# Redesigning a nanobody against a DUF721 domain-containing protein

The target is a DUF721 domain-containing protein from Cryptobacteroides: MKMSKIIDRADAVQMDHLVKGFIREMQIAAGLDSQLVREAWDKASGAGAYTLGCSYRNGRLYVSISTSVQRSRLLLQKRSIMNEINRILSYDSLFTGKADGTPPVTDIIMK

The starting nanobody, numbered sequentially rather than by an antibody scheme: QVQLQESGGGLVQPGGSLRLSCAASGTTFSSYQMGWYRQAPGKERELVASITYAGITLYAESVEGRFTISRDNVKNTLYLQMNSLKPEDTAMYYCRDFDTNSWGQGTQVTVSS

Co-folded model of the target and the binder:
Amino acid sequence: MKMSKIIDRADAVQMDHLVKGFIREMQIAAGLDSQLVREAWDKASGAGAYTLGCSYRNGRLYVSISTSVQRSRLLLQKRSIMNEINRILSYDSLFTGKADGTPPVTDIIMK
Amino acid sequence: QVQLQESGGGLVQPGGSLRLSCAASGTTFSSYQMGWYRQAPGKERELVASITYAGITLYAESVEGRFTISRDNVKNTLYLQMNSLKPEDTAMYYCRDFDTNSWGQGTQVTVSS
Repeated sequence: MKMSKIIDRADAVQMDHLVKGFIREMQIAAGLDSQLVREAWDKASGAGAYTLGCSYRNGRLYVSISTSVQRSRLLLQKRSIMNEINRILSYDSLFTGKADGTPPVTDIIMK
Repeated sequence: QVQLQESGGGLVQPGGSLRLSCAASGTTFSSYQMGWYRQAPGKERELVASITYAGITLYAESVEGRFTISRDNVKNTLYLQMNSLKPEDTAMYYCRDFDTNSWGQGTQVTVSS
């Protein structure tokens, strides 16, 4: 975010609103990114029906799997699933987490 | 529009093997996820196995270790190799494309002595 220097009280109040608006926009984008990662998980894994919960934070994807048998099968395929998730996200024009070429998902934690 | 046609069903003795095929036609084969379902008389249709475009597979517990799902993305064909067949495996087997929600007409598998 680029800001110019602001001197008076009315301009400081306007700058505060712009900063809060920017923060809200970043929070909305992060929420959209989390939804896109969840959708990529469903497509990549084929395990939507076994997924009880799914959250994405700091490059880590946390999934809760309904049975230990399916969790074990998915764990054996973890690297392939992660590569496919990142491939799907790389082509998604709405996903904002593509900065600097770092893959968006760096680990999947299955519970 | 995608049309799915199953084949390979039949009558087999317990312990035998069958290989089901599902040919996709009509449009370019683009589905991220495909699967095999089965329905025995008087029962609801159940998922047997699924596979994603990248080759990620899942199986129902009842067929684990005996059935193998695979796909040939060049031939637009989905396969189910069924080994160590049991009478409980008797059902109409259906191919499904999850992305288009398309189903085939089904192929009958009967496991009987």

All structures and binding effects described here were computed, not measured in the laboratory.

1. Ile56→Val, in the binder's CDR2, was predicted to strengthen binding. Isoleucine had packed against the target's Ser45, Gln77, Ser80 and Ile81. Valine, one carbon shorter, gave up Ser80 but held the others, and the binder's Thr52 gained packing against target Ala44. A smaller hydrophobic side chain may have let the loop settle more comfortably between the helices. Val56 was carried forward.

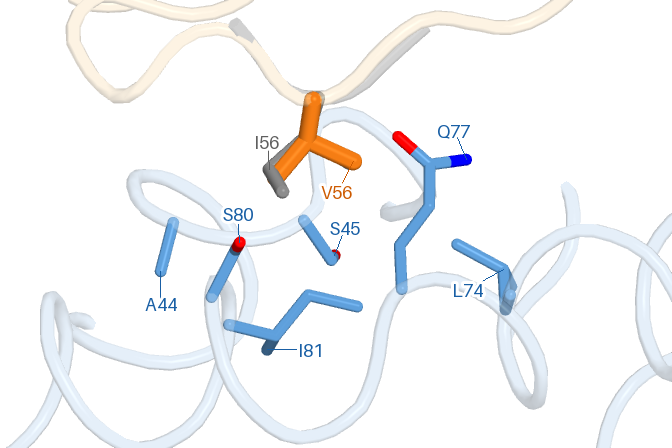
Ile56→Val near target Ser45, Gln77, Ser80 and Ile81, with the old side chain gray, the new one orange and the target's residues blue. Only one of the repeated predictions is pictured each time, with dashes for its possible hydrogen bonds; the text follows the consensus of the predictions, so the two can differ.

2. With Thr57→Ile, also in CDR2, predicted binding was much weaker than for the best design so far. Both residues made a hydrogen bond from their backbone to the target's Gln77. The change replaced a hydroxyl with extra hydrocarbon, but the contacts did not explain the penalty. Threonine stayed.

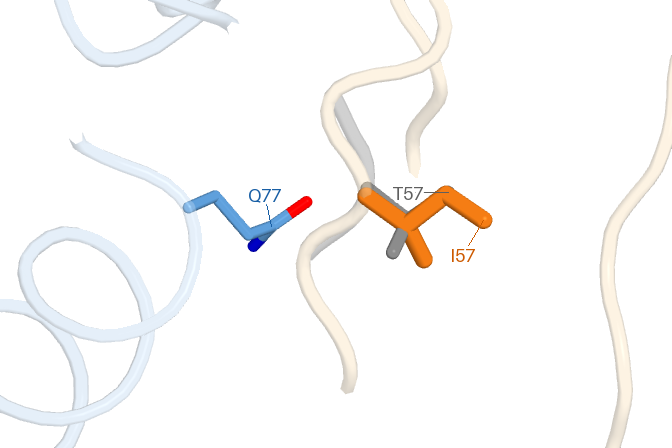
Thr57→Ile beside target Gln77.

3. Tyr53→His, Thr57→Leu and Tyr59→Trp, all in CDR2, were together predicted to stabilize the complex. Tyr59 had only grazed the target's Gln70 and Arg73, whereas Trp59 made backbone hydrogen bonds to both and packed against Arg73. Leu57 kept the backbone bond to Gln77, and His53, like the tyrosine before it, merely brushed Glu84. The binder's Thr52 lost its packing on Ala44 and Ser45. This round could not apportion the credit, and all three changes were kept.

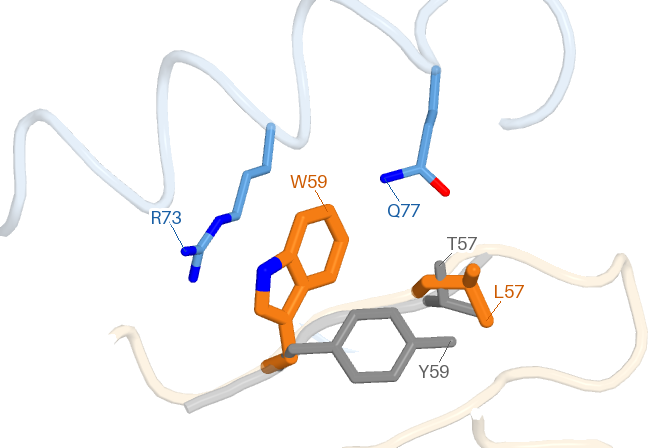
Tyr59→Trp and Thr57→Leu with target Arg73 and Gln77.

4. Combining Tyr32→Ser and Gln33→Asn in CDR1 with Trp59→Val was predicted to be very damaging. The variant could not be placed reliably on the target. Previously, Tyr32 had packed against the target's Lys43 and Ile88, Gln33 had hydrogen-bonded to the backbone of Gly46, and Trp59 had lain against Arg73. Shrinking all three probably removed too much contact surface, and the set was discarded.

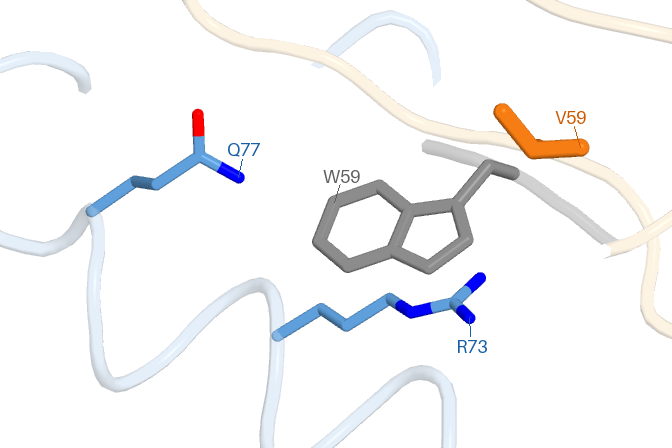
Trp59→Val near target Arg73 and Gln77.

5. Phe98→His, in CDR3, left predicted binding about the same. Neither ring made a lasting contact with the target, which probably explained the indifference to a more polar side chain. The binder's Thr52 regained packing on target Ser45, without evident benefit. Phe98 was retained.

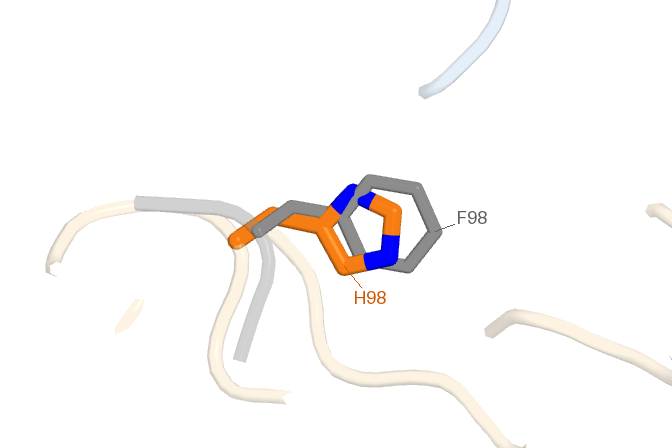
Phe98→His, with no target residue close enough to be drawn.

6. A variant carrying Gln33→Leu, Ala54→Ser and Leu58→Lys was predicted to bind far more weakly. No dependable binding arrangement emerged. Gln33 had bonded to the target's Gly46, Ala54 had packed against Glu84, and Leu58 had sat among Ala47, Tyr50 and Leu74. Putting a charge into that hydrophobic patch was a plausible cause, but the other two changes could not be cleared. None was kept.

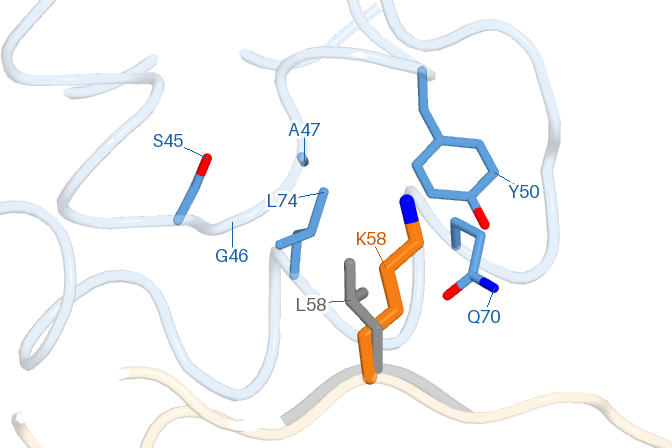
Leu58→Lys overlaid on the earlier design's pose, near target Ala47, Tyr50 and Leu74.

7. Tyr32→Phe was predicted to be tolerated, with no clear gain or loss. Phenylalanine packed against the target's Lys43 and Ile88 just as tyrosine had, while the binder's Leu58 picked up a contact with Gln70. The hydroxyl therefore seemed dispensable, with the ring providing the packing. The best design so far kept its tyrosine.

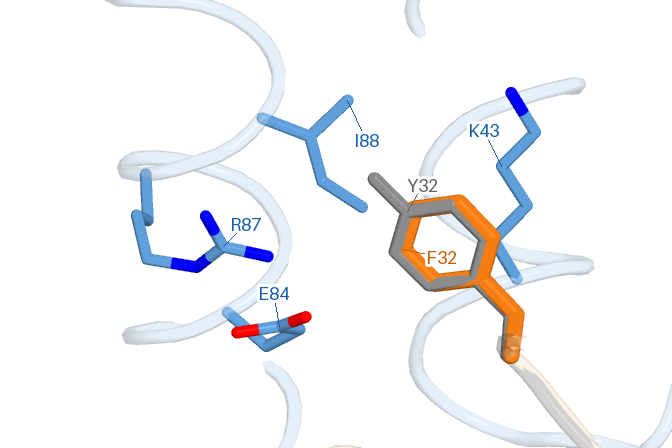
Tyr32→Phe among target Lys43, Glu84, Arg87 and Ile88.

8. Trp59→Tyr restored the starting residue and was predicted to weaken binding sharply. The backbone hydrogen bonds to the target's Gln70 and Arg73 survived, but the packing against Arg73 disappeared. New contacts from the binder's Thr52 to Ser45 and His53 to Glu84 did not compensate. This isolated one change from round 3 and suggested that the broad indole, well suited to lying against an arginine, mattered in its own right. Trp59 stayed.

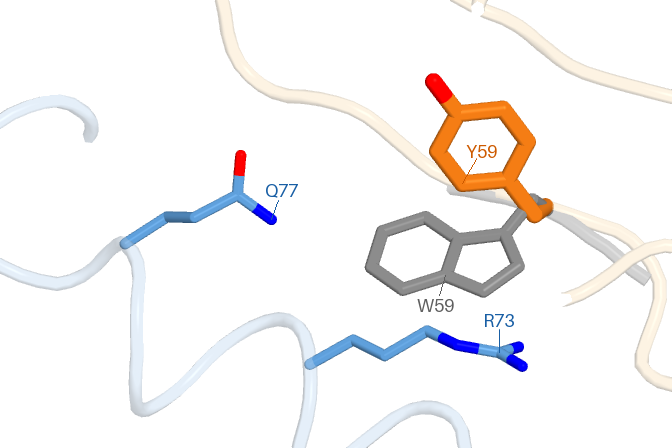
Trp59→Tyr beside target Arg73 and Gln77.

9. Gln33→Asn, now on its own, was predicted to destabilize the complex severely. Glutamine had packed on the target's loop residue Gly46 and hydrogen-bonded to its backbone. Asparagine lost both interactions and touched Lys43 instead, while the binder's Tyr32 lost its own Lys43 contact. Thr52 gained packing on Ala44 and Ser45, and His53 a hydrogen bond to Glu84, yet these apparently could not offset the disruption around CDR1. The change was dropped.

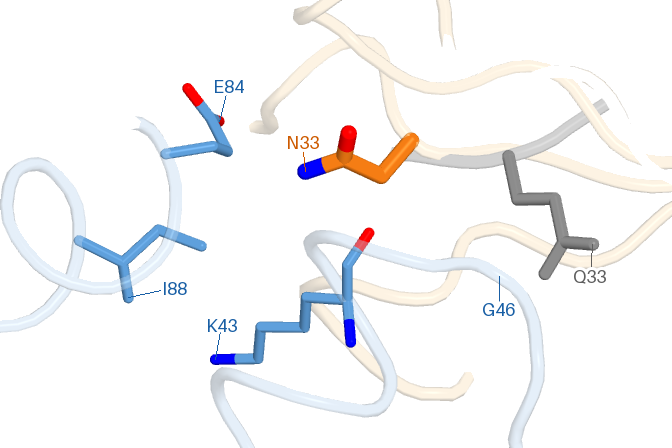
Gln33→Asn near target Lys43 and Gly46.

10. For Ala54→Asp, in CDR2, predicted binding was far weaker. Alanine's methyl group had rested against the target's Glu84, and with aspartate there was no convincing model of the complex. A larger, negatively charged side chain so close to a glutamate would probably have brought both crowding and repulsion. Alanine remained.

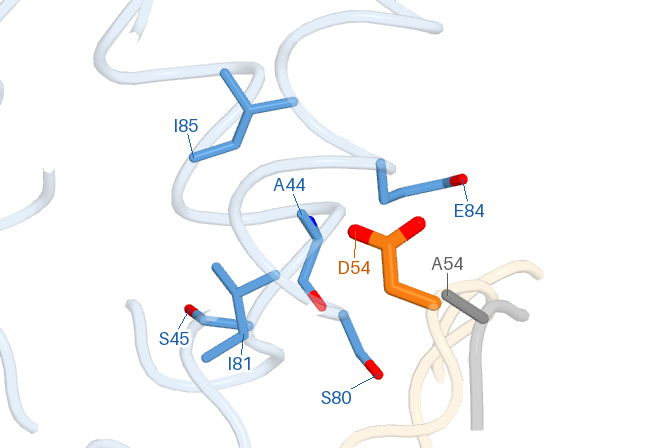
Ala54→Asp overlaid on the earlier design's pose, near target Ser80, Ile81 and Glu84.

11. Val56→Gln was predicted to be highly damaging. Valine had nestled against the target's Ser45, Gln77 and Ile81, but the glutamine variant found no well-defined position. Taken with round 1, this suggested a snug site that preferred a compact nonpolar group to a longer one, especially an amide needing hydrogen-bond partners. Val56 was retained.

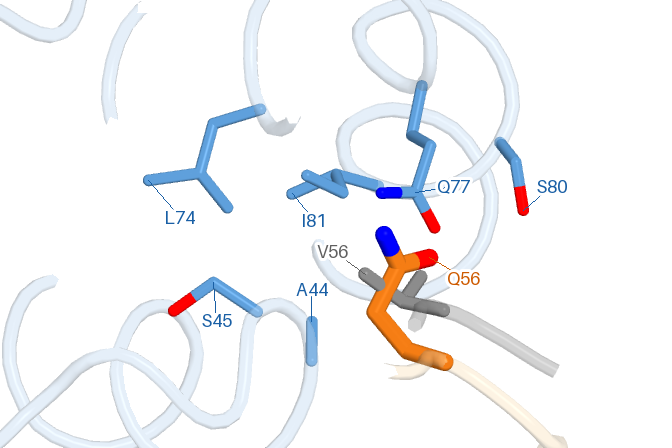
Val56→Gln among target Ser45, Gln77, Ser80 and Ile81.

12. With Leu58→Arg, the nanobody was predicted to bind much more weakly. Leucine's contacts with the target's Ala47, Tyr50 and Leu74 gave way to a complex too uncertain to interpret. Arginine is long and costly to strip of water, so it was probably a poor match for this hydrophobic patch. That supported the suspicion about lysine in round 6, and leucine stayed.

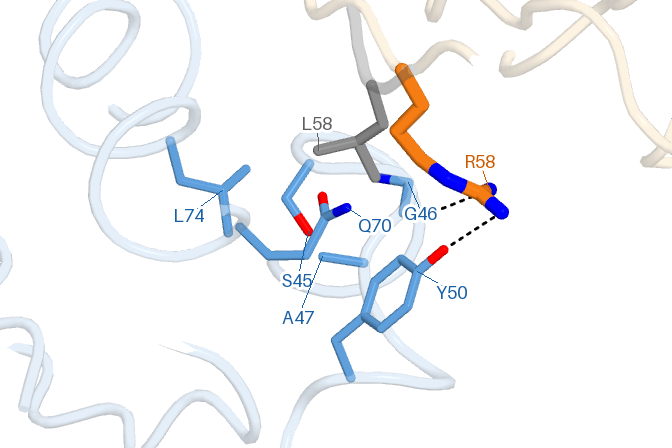
Leu58→Arg near target Ala47, Tyr50 and Leu74.

13. Gln33→Val was predicted to strengthen binding. Valine could not make glutamine's hydrogen bond to the target's Gly46, but it still packed on that residue and added Lys43. The binder's Thr52 also recovered its packing on Ala44 and Ser45. The hydrogen bond was evidently not essential. Unlike asparagine, valine offered a compact nonpolar surface and preserved both the Gly46 packing and Tyr32's contact with Lys43, which may explain their different fates. Val33 joined the best design so far.

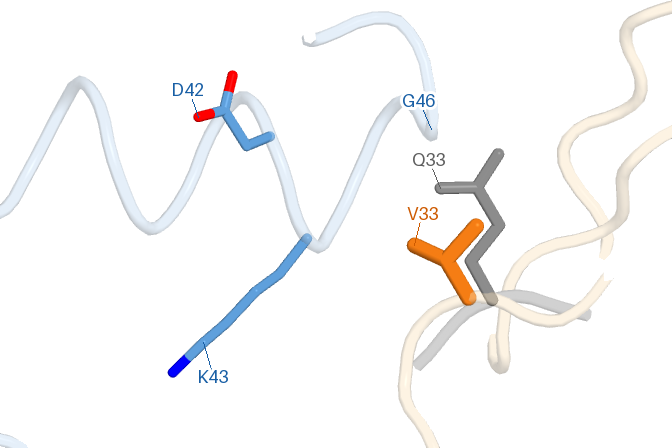
Gln33→Val beside target Asp42, Lys43 and Gly46.

14. Trp59→Tyr, repeated with Val33 in place, was predicted to weaken binding, though less drastically than in round 8. Tyrosine kept the backbone hydrogen bond to the target's Gln70 but lost both the bond to Arg73 and the packing against it. Lost packing was common to both rounds, again pointing to the value of the larger ring. Tryptophan was kept.

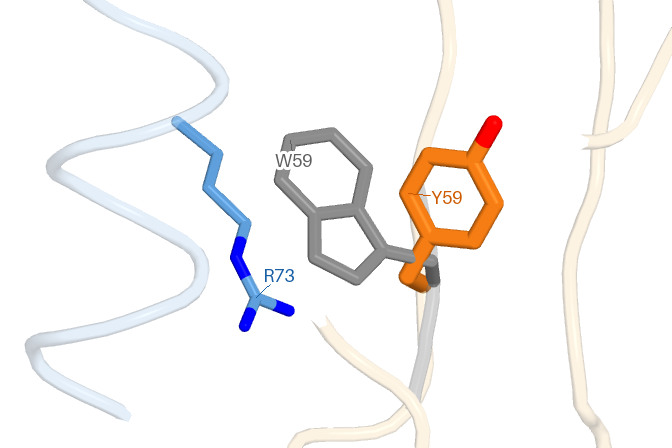
Trp59→Tyr beside target Arg73.

15. Gly55→Ala, in CDR2, was predicted to destabilize the complex greatly. Glycine had made only glancing contact with the target's Gln77, yet adding a methyl group left the binder without a reliable placement. So light a contact explained little. The loop may have needed a backbone conformation that only glycine adopts easily, or there may have been no room for a side chain. Gly55 remained.

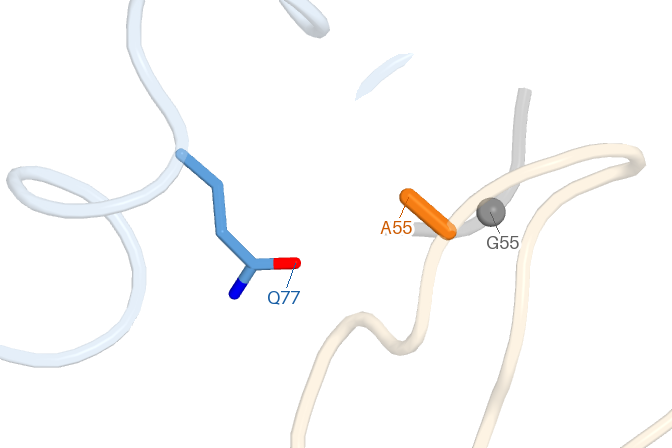
Gly55→Ala overlaid on the earlier design's pose, next to target Gln77.

16. Tyr32→Ser, tested alone, made predicted binding weaker. Tyrosine had packed against the target's Lys43 and Ile88, whereas serine held no steady contact. The binder's Asp99 formed a salt bridge with Lys43 and His53 packed on Glu84, but these did not make up the loss. Since phenylalanine had been tolerated, the ring appeared to be the useful feature. The change was not kept.

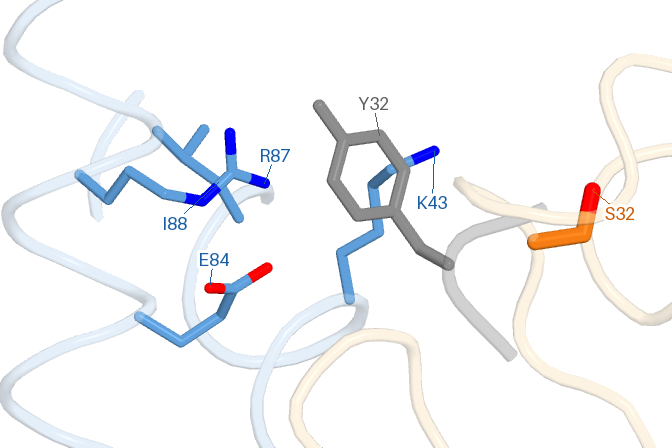
Tyr32→Ser among target Lys43, Glu84, Arg87 and Ile88.

17. Together, Tyr32→Phe, Val33→Leu and Leu58→Ala were predicted to weaken binding greatly. No trustworthy model of the complex resulted. Phenylalanine had been harmless earlier, so suspicion fell on the other two changes. Leucine may have been too bulky where Val33 met the target's Lys43 and Gly46, and alanine too small to replace Leu58 against Ala47, Tyr50, Gln70 and Leu74. Their effects could not be separated, and the set was discarded.

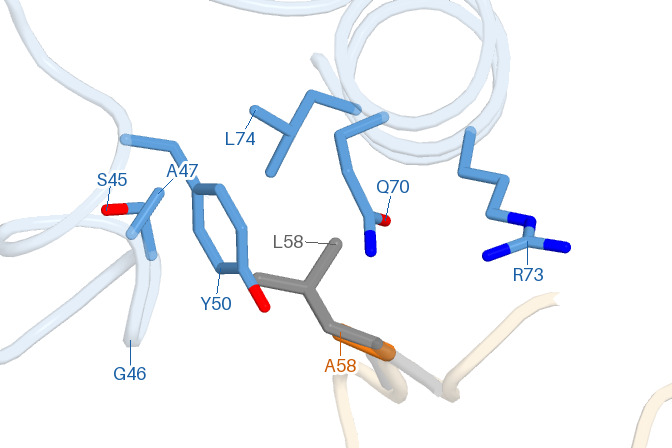
Leu58→Ala overlaid on the earlier design's pose, near target Ala47, Tyr50, Gln70 and Leu74.

The best design overall came from round 13 and carried Gln33→Val, Tyr53→His, Ile56→Val, Thr57→Leu and Tyr59→Trp. It was predicted to bind far more tightly than the starting nanobody, with a confidently modelled interface.

Its sequence was: QVQLQESGGGLVQPGGSLRLSCAASGTTFSSYVMGWYRQAPGKERELVASITHAGVLLWAESVEGRFTISRDNVKNTLYLQMNSLKPEDTAMYYCRDFDTNSWGQGTQVTVSS

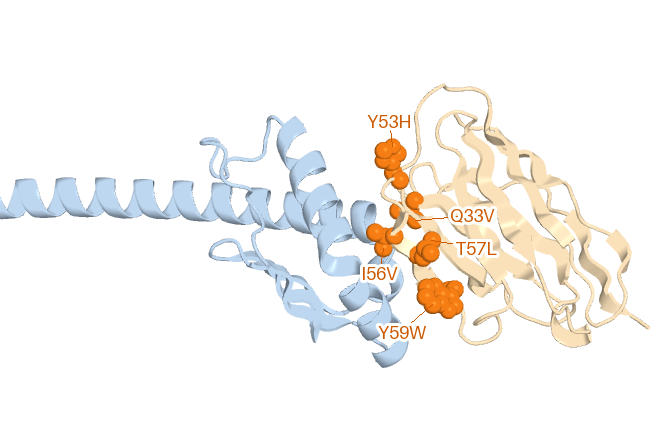
The whole final complex, with the target pale blue, the binder pale orange and side chains that differ from the start as orange spheres.

Against this largely helical site, the predictions favored close packing by CDR2, supported by CDR1. In CDR2, they favored tryptophan at 59 against the target's Arg73, leucine at 58 on the Ala47, Tyr50 and Leu74 patch, compact valine at 56 against Ser45, Gln77 and Ile81, and small alanine at 54 beside Glu84, followed by glycine at 55. In CDR1, they favored an aromatic ring at 32 against Lys43 and Ile88, and valine at 33 against Lys43 and Gly46. The backbone at 57 and 59 supplied hydrogen bonds. Framework contacts, including a salt bridge from binder Glu64 to target Arg73, completed the interface but were never varied.

The predictions argued against negative charge at 54, positive charge at 58, glutamine at 56, asparagine at 33, isoleucine at 57, even a methyl group at 55, and shrinking the side chains at 32 or 59 to serine or tyrosine, respectively. Extra polar contacts elsewhere did not make up for lost packing at these positions.